The starting design was a 124-residue nanobody modelled against the HTH-type transcriptional regulator SarZ from Candidatus Firestonebacteria. It sat on a largely helical surface, which it met through CDR2 and CDR3. All structures and binding effects described here came from computational prediction, and none was measured.

Target sequence: MFSAPDFGLLVVIANYICYNNRMKRKAGGIIIELLPSVVRDIYSNMRSLAQPELTVFQFRILSRLFVCSRTNNELALWAGINKATMSRALTTLQKQGLIEKKTDKTDRRGNFVSLTTTGKKKYKAIKIVVGNIISEKIEKIDTKKQKQLLKGLEVLKEVFNK

Starting nanobody: QVQLQESGGGLVQAGGSLRLSCAASGRGVSTYIFGWFRQAPGKEREFVAAIIWLLDKTYDADSVKGRFAISRDNAKNTVYLQMNSLKPEDTAVYYCAASRSPRGLYSPEGYKYWGQGTQVTVSS

Predicted structure:
């Protein structure tokens, strides 16, 4: 099972698919062809809804923290950026009241970052509105195809979750 | 499904103020986007303002920016349009509208649910 590809790898894979028509018909080929456009559409909608208050990157930080608290170092590693850049993004989110930083009183090696109640509500609100945009596209197709799509997505979820 | 009922229209002199209300009923009112549109005699409906309820994010037409403000009240499931510094060209029937998606939020075609409208008349 492959992890999510970086942008350079996506370009190489996309070019390969253009040369192999038969690969477009298989599920793996369809996923590779479709997924970048779906992700791009999602991020475009997030940007439109979140700006000027939040960048897409800042929203992704909220999404990561929605699961659990994390240190600055963990967030920086996850994002593939240095600690100083992550710290500046977190300071902006803190000023907006969306996250809080807590120093572990027994461990001084790092700050733990978590969502505030306001941050959780903001994340959920954006997720719901973006989800509705995506669902509206799905609702345009007939009901049989909607059911087929849902079943296919559930199977896909099983494949990548184990 | 959401149902919308406007109120608060009337006759007002130029320079005056008026507050329109749009009472929303149904399930999941907070998951909707609400818009105000207006239609003057002989003209098409035009966008006035919109709010994404969950985000408290507002949008205003350039023609009303700084004069009108859209807002909502969670407890009353009501959207408001505060109209200040009214001009005769603001005379129109004002409509409240709702959609589940912000796609097309500036145009009437983006909204599925509509109120009956309330008349606002601004005399000079």
């Amino acid at each position: 099972m492959f992890s999510a590809p970086d942008f350079g790898l996506l370009v190489v894979i996309a070019n390969y698919i253009c040369y192999n028509n038969r690969m477009k018909r298989k599920a793996g080929g369809i996923i590779i062809e479709l997924l970048p456009s779906v992700v791009r559409d999602i991020y475009s909608n997030m940007r439109s809804l979140a700006q000027p208050e939040l960048t897409v990157f800042q929203f992704r930080i909220l999404s990561r923290l929605f699961v659990c608290s994390r240190t600055n170092n963990e967030l920086a590693l996850w994002a593939g950026i240095n600690k100083a850049t992550m710290s500046r993004a977190l300071t902006t989110l803190q000023k907006q009241g969306l996250i809080e930083k807590k120093t572990d009183k027994t461990d001084r090696r790092g700050n733990f970052v978590s969502l505030t109640t306001t941050g959780k509500k903001k994340y959920k609100a954006i997720k719901i509105v973006v989800g509705n945009i995506i669902s509206e596209k799905i609702e345009k197709i007939d009901t049989k195809k909607q059911k087929q799509l849902l079943k296919g997505l559930e199977v896909l979820k099983e494949v990548f979750n184990k | 499904q959401v149902q919308l009922q406007e109120s608060g229209g009337g006759l007002v002199q130029a320079g005056g103020s008026l507050r329109l209300s749009c009472a929303a009923s149904g399930r999941g009112v907070s998951t909707y986007i609400f818009g105000w549109f207006r239609q003057a005699p002989g003209k098409e409906r035009e966008f006035v303002a919109a709010i994404i309820w969950l985000l408290d994010k507002t949008y205003d037409a350039d023609s009303v920016k700084g004069r009108f403000a859209i807002s909502r009240d969670n407890a009353k499931n009501t959207v408001y349009l505060q109209m200040n510094s009214l001009k005769p060209e603001d005379t129109a029937v004002y409509y409240c509208a709702a959609s589940r998606s912000p796609r097309g939020l500036y145009s009437p075609e983006g909204y599925k649910y509509w109120g009956q409208g309330t008349q606002v008349t601004v005399s000079s």

Numbering runs sequentially along each chain and follows no antibody scheme. In CDR2, Leu54 packed against target Ala125 and Ile128, and Leu55 against target Leu49, Ala125 and Ile126. Lys57 lay on target Leu49 and hydrogen-bonded to the backbone of target Gln51. In CDR3, Arg100 made a backbone hydrogen bond to target Asn132 and a salt bridge with target Glu139. Ser101 hydrogen-bonded to target Glu136, and Pro102 covered target Val129 and Ile133. Each variant was built on the current lead, initially this design, and compared with it. All substitutions refer to the nanobody.

The first variant, L55I+P102N, was predicted to bind far more weakly. No reliable pose emerged, so its contacts were unknown. Both replaced residues had rested on hydrophobic target side chains. Isoleucine branches closer to the backbone than leucine, and asparagine is polar, so either could have spoiled that fit.

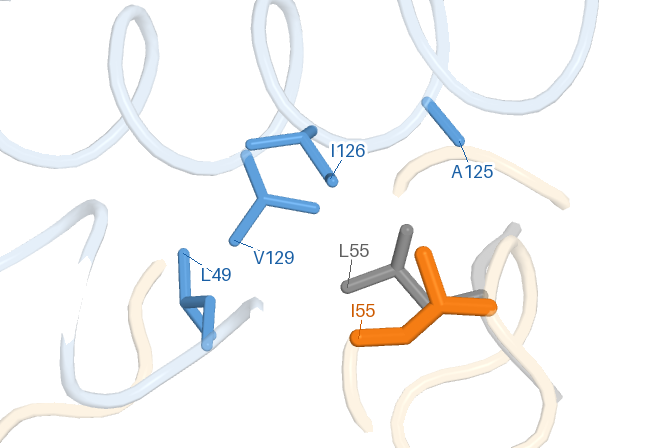
L55I is shown with target Leu49, Ala125, Ile126 and Val129, with the old side chain gray, the new one orange and target residues blue. Here and below, any dashes link polar atoms that lie close in one sampled model; the text counts only contacts that most of the models share.

R100K+P108V ranked about level with the current lead and was not adopted. Lys100 only grazed target Asn132 and lacked the salt bridge to target Glu139, while position 108 made no stable contact with either side chain. The salt bridge therefore appeared dispensable.

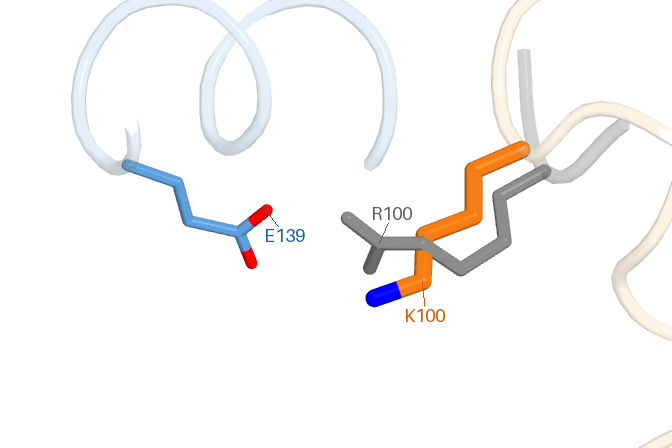
R100K is shown with target Glu139.

With L54V+L55Y+R103Q, the modelled interface deteriorated sharply. The variant could not be placed with confidence. Arg103 had only brushed target Glu136 and Lys137, which made the leucines the likelier cause: valine shortened one, and tyrosine added a bulky ring at the other.

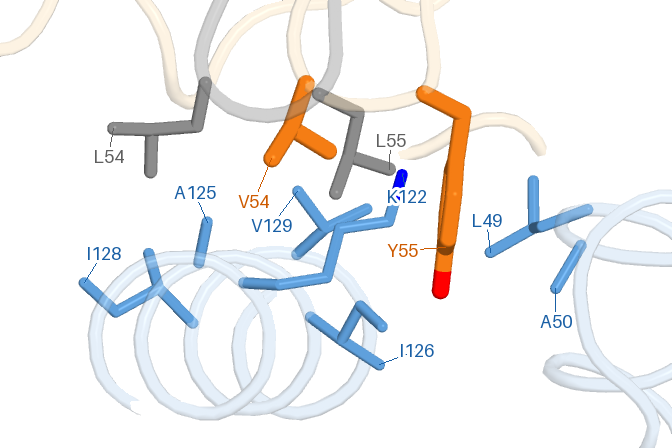
L55Y and L54V are shown with nearby target residues, including Leu49, Ala125, Ile126 and Ile128.

F34Y+R103T was predicted to bind better and became the current lead. Thr103 formed a hydrogen bond to target Glu136, which arginine had scarcely reached. A short hydroxyl side chain plausibly suited this carboxylate while removing a positive charge near target Lys137. CDR1 position 34 made no stable target contact before or after, although an indirect contribution could not be excluded.

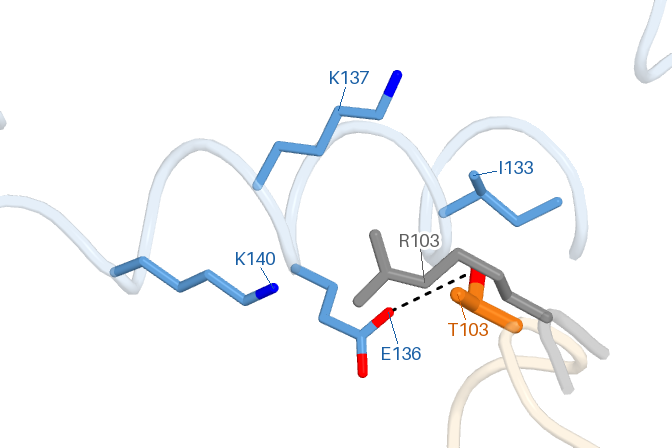
R103T is shown with target Ile133, Glu136, Lys137 and Lys140.

T31S+I52H+L54F ranked far lower. Its pose was uncertain. In the current lead, Thr31 had lain just within reach of target Asn132, and Ile52 of target Leu49 and Val129. A polar histidine beside those hydrophobic residues, or a phenyl ring in the space Leu54 had occupied, may have disrupted the packing.

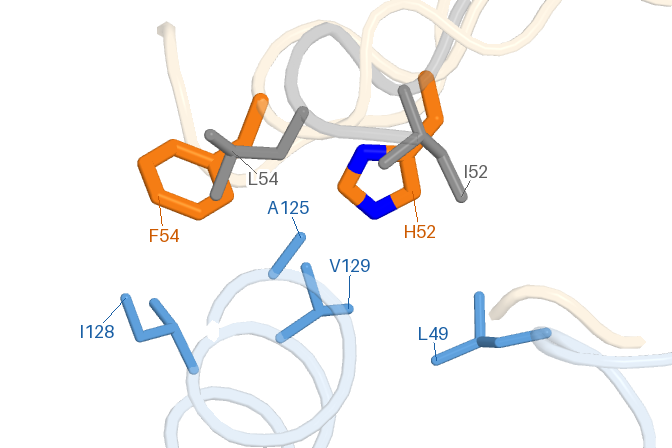
L54F and I52H are shown with target Leu49, Ala125, Ile128 and Val129.

For L54Y+L55W+K57I, the predicted effect was strongly negative. No dependable binding mode was found. Two large aromatics replaced the leucines around target Ala125, and isoleucine could not offer the side-chain amine that lysine presented to the target backbone at Gln51. Hydrophobicity alone was evidently insufficient for this loop.

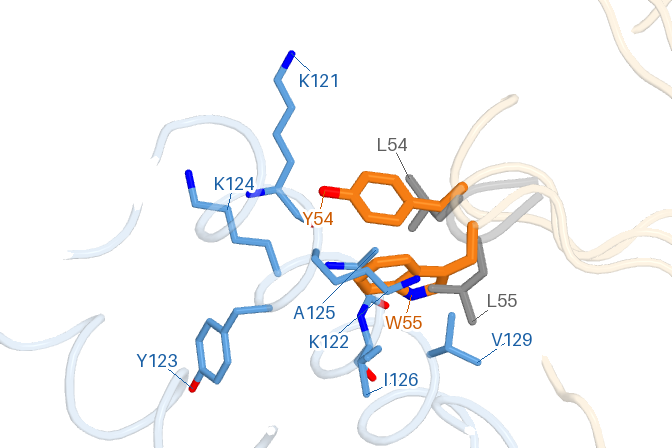
L55W and L54Y are laid onto the earlier design's pose, with target residues including Lys122, Ala125, Ile126 and Val129.

L54P+T103I was predicted to bind worse. Pro54 kept contact with target Ala125 but packed on target Val129 in place of Ile128. Ile103, having no hydroxyl, lost the bond to target Glu136 and only skimmed target Ile133. Nanobody Thr31 gained contacts with target Ile128 and Asn132, and Lys57 a hydrogen bond to the backbone of target Leu49, but these apparently did not compensate.

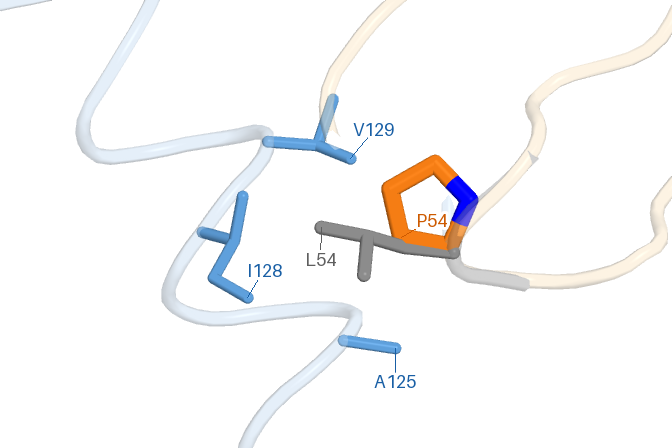
L54P is shown with target Ala125, Ile128 and Val129, with the old binder laid onto the new pose.

The modelled interface improved with I33T+R100K, and both substitutions were carried forward. Lys100 retained the backbone hydrogen bond to target Asn132, while position 33 remained without stable contact. The gains lay elsewhere: nanobody Thr31 packed on target Ile128 and made a backbone hydrogen bond to target Asn132, and Ile52 settled against target Val129. R100K had earlier been part of a neutral pair, so Thr33 may have helped reseat the loops, but it was not tested alone.

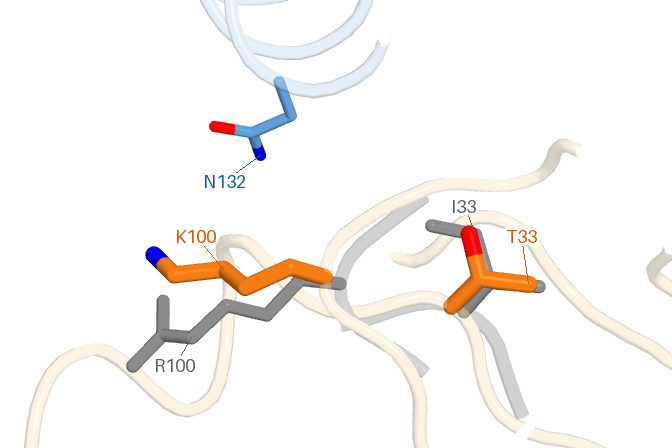
R100K and I33T are shown with target Asn132.

T31S+L55P+P102V was predicted to bind much more weakly. The model offered no trustworthy placement. Serine lacked the methyl group of Thr31, which had packed on target Ile128. Proline shortened and constrained position 55, where leucine had spanned target Leu49, Ala125, Ile126 and Val129, and valine removed the rigid ring at position 102. Any of these could have been responsible.

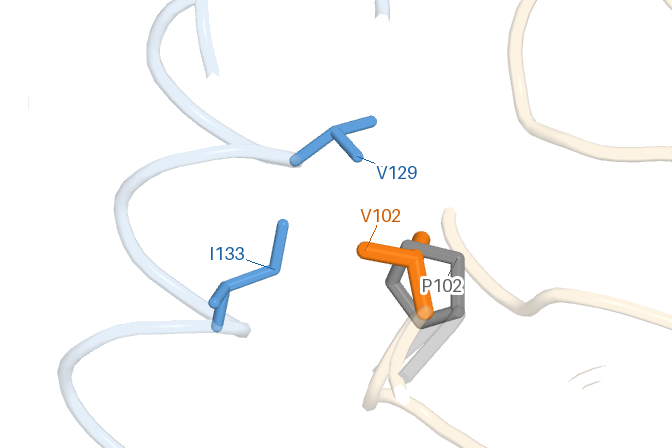
P102V is laid onto the earlier design's pose, with target Val129 and Ile133.

G28D+S30E+S99V ranked higher and took over as the current lead. None of the three positions, two in CDR1 and one in CDR3, contacted the target stably before or after. Nanobody Thr103, however, now packed on target Ile133 and regained its hydrogen bond to target Glu136. Valine may have adjusted CDR3, or the added acids may have suited this lysine-rich target, but the contacts did not establish a cause.

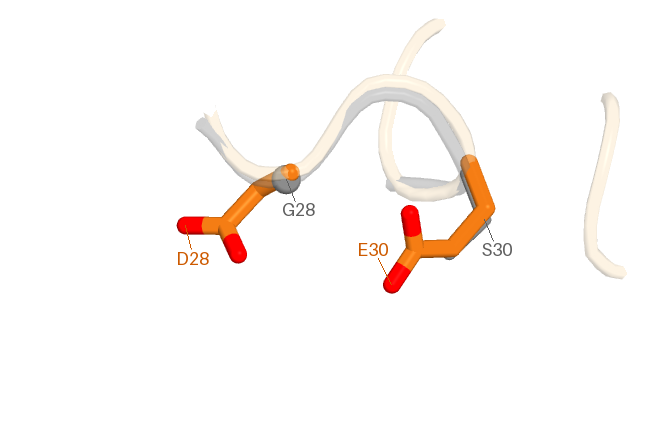
G28D and S30E are shown, with no target residue close enough to be drawn.

K100D+P102N gave a large negative predicted effect. The pose could no longer be assigned reliably. Lys100 had both packed against and hydrogen-bonded to target Asn132, and aspartate brought a shorter, negatively charged side chain toward a helix bearing Glu136 and Glu139. Asparagine again placed a polar group where proline had covered target Val129 and Ile133.

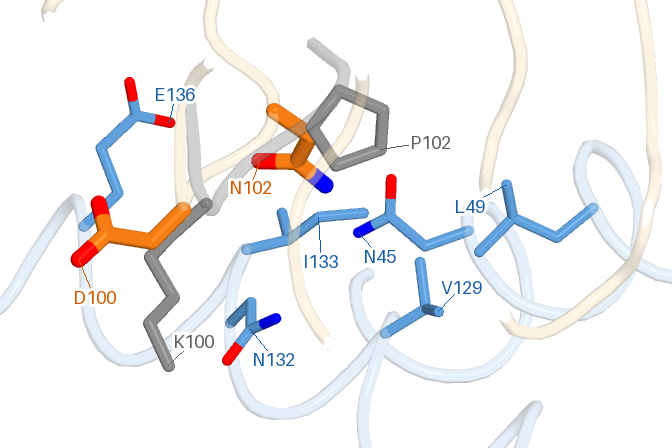
P102N and K100D are laid onto the earlier design's pose, with target residues including Val129, Asn132, Ile133 and Glu136.

The modelled interface deteriorated severely with T31V+I52Y+S101N. No convincing complex was obtained. All three positions had been in contact: Thr31 with target Ile128 and Asn132, Ile52 with target Val129, and Ser101 with target Glu136. The larger side chains at 52 and 101 may have crowded the helix, though their effects could not be separated.

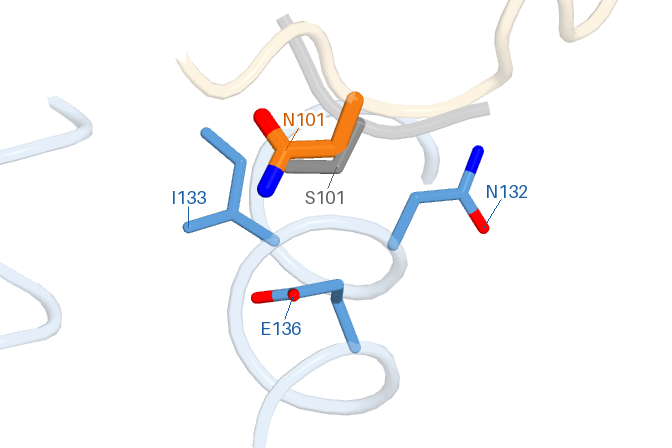
S101N is shown with target Asn132, Ile133 and Glu136.

L54Y+Y59P ranked far below the current lead. Its placement was also unresolved. Leu54 had packed on target Ala125, Ile128 and Val129, whereas Tyr59 had only brushed target Leu49. The result matched the earlier variants with an aromatic at position 54, but proline at 59 could also have distorted the strand leaving CDR2.

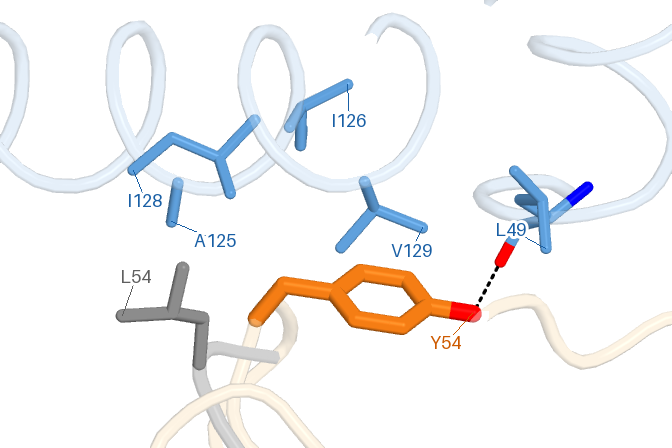
L54Y is shown with target Leu49, Ala125, Ile126, Ile128 and Val129.

S101N+T103I was predicted to bind far worse. Asn101 still hydrogen-bonded to target Glu136 and also packed on target Ile133. Ile103 kept the Ile133 contact but lost the second hydrogen bond to Glu136. This suggested a preference for two small hydroxyl residues beside the glutamate, although the modest contact changes did not fully explain so large a drop.

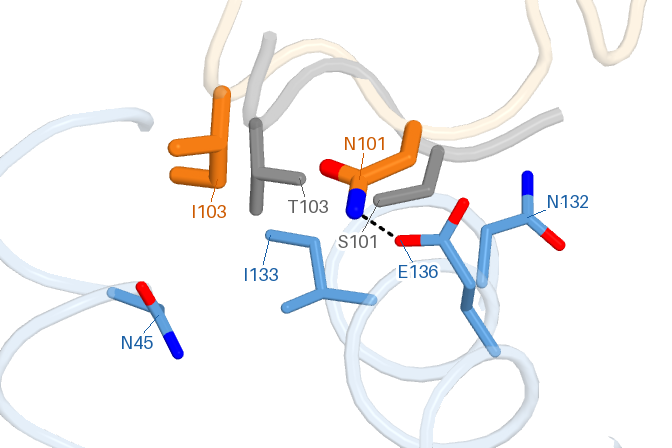
S101N and T103I are shown with target Asn45, Asn132, Ile133 and Glu136.

K57R+S101G+L105P ranked much lower. Arg57 hydrogen-bonded to the target backbone at Ser48 and Leu49, replacing lysine's bond to Gln51 and its packing on Leu49. Gly101 lost the hydrogen bond to target Glu136, and position 105 stayed without stable contact. Nanobody Pro102 also lost its packing on target Val129 and Ile133, as did Thr103 on Ile133. A flexible glycine or the new proline may have displaced the tip of CDR3.

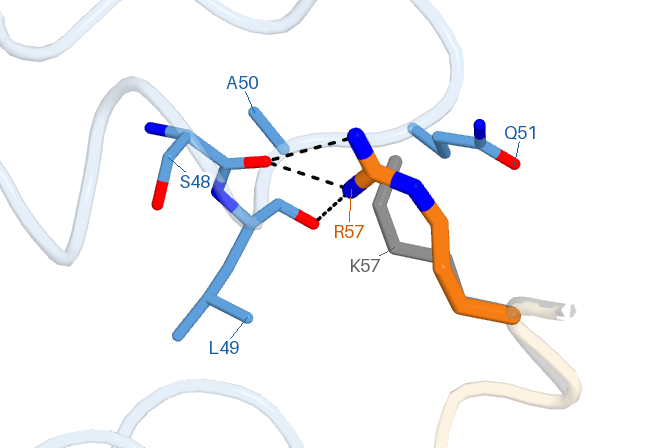
K57R is shown with target Ser48, Leu49, Ala50 and Gln51.

The best design overall carried G28D+S30E+I33T+F34Y+S99V+R100K+R103T. It ranked far higher than the starting design, and its interface was predicted with moderate confidence.

Final nanobody: QVQLQESGGGLVQAGGSLRLSCAASGRDVETYTYGWFRQAPGKEREFVAAIIWLLDKTYDADSVKGRFAISRDNAKNTVYLQMNSLKPEDTAVYYCAAVKSPTGLYSPEGYKYWGQGTQVTVSS

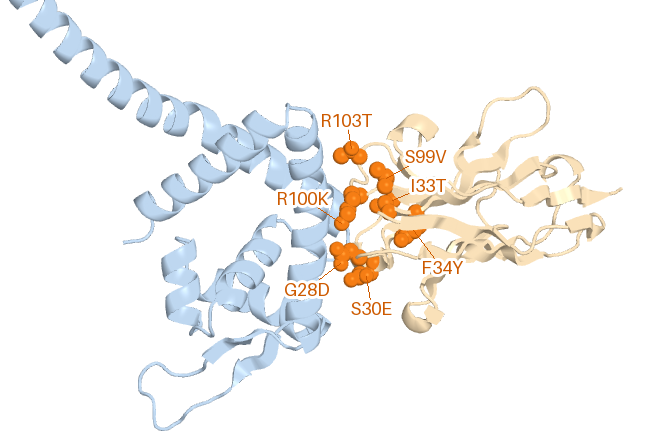
The final complex is shown with the target pale blue, the nanobody pale orange and side chains that differ from the start as orange spheres.

Overall, the predictions favored aliphatic side chains against the target's hydrophobic patch of Leu49, Ala125, Ile126, Ile128, Val129 and Ile133. On the nanobody, this meant Ile52, Leu54 and Leu55 in CDR2 and Pro102 in CDR3. Around that core, they favored small hydroxyl residues, Ser101 and Thr103, for target Glu136, and Lys57 for the target backbone at Gln51. Thr31 and Lys100 engaged target Asn132 through backbone hydrogen bonds, with Thr31 also packing on target Ile128.

The predictions disfavored variants with aromatics at 52, 54 or 55, proline in place of either leucine, replacement of Pro102, aspartate at 100, or loss of the hydroxyl at 101 or 103. Because substitutions always came in groups, these individual preferences remained inferences. Every predicted gain kept the hydrophobic core residues and changed only the edge of the interface or positions outside it.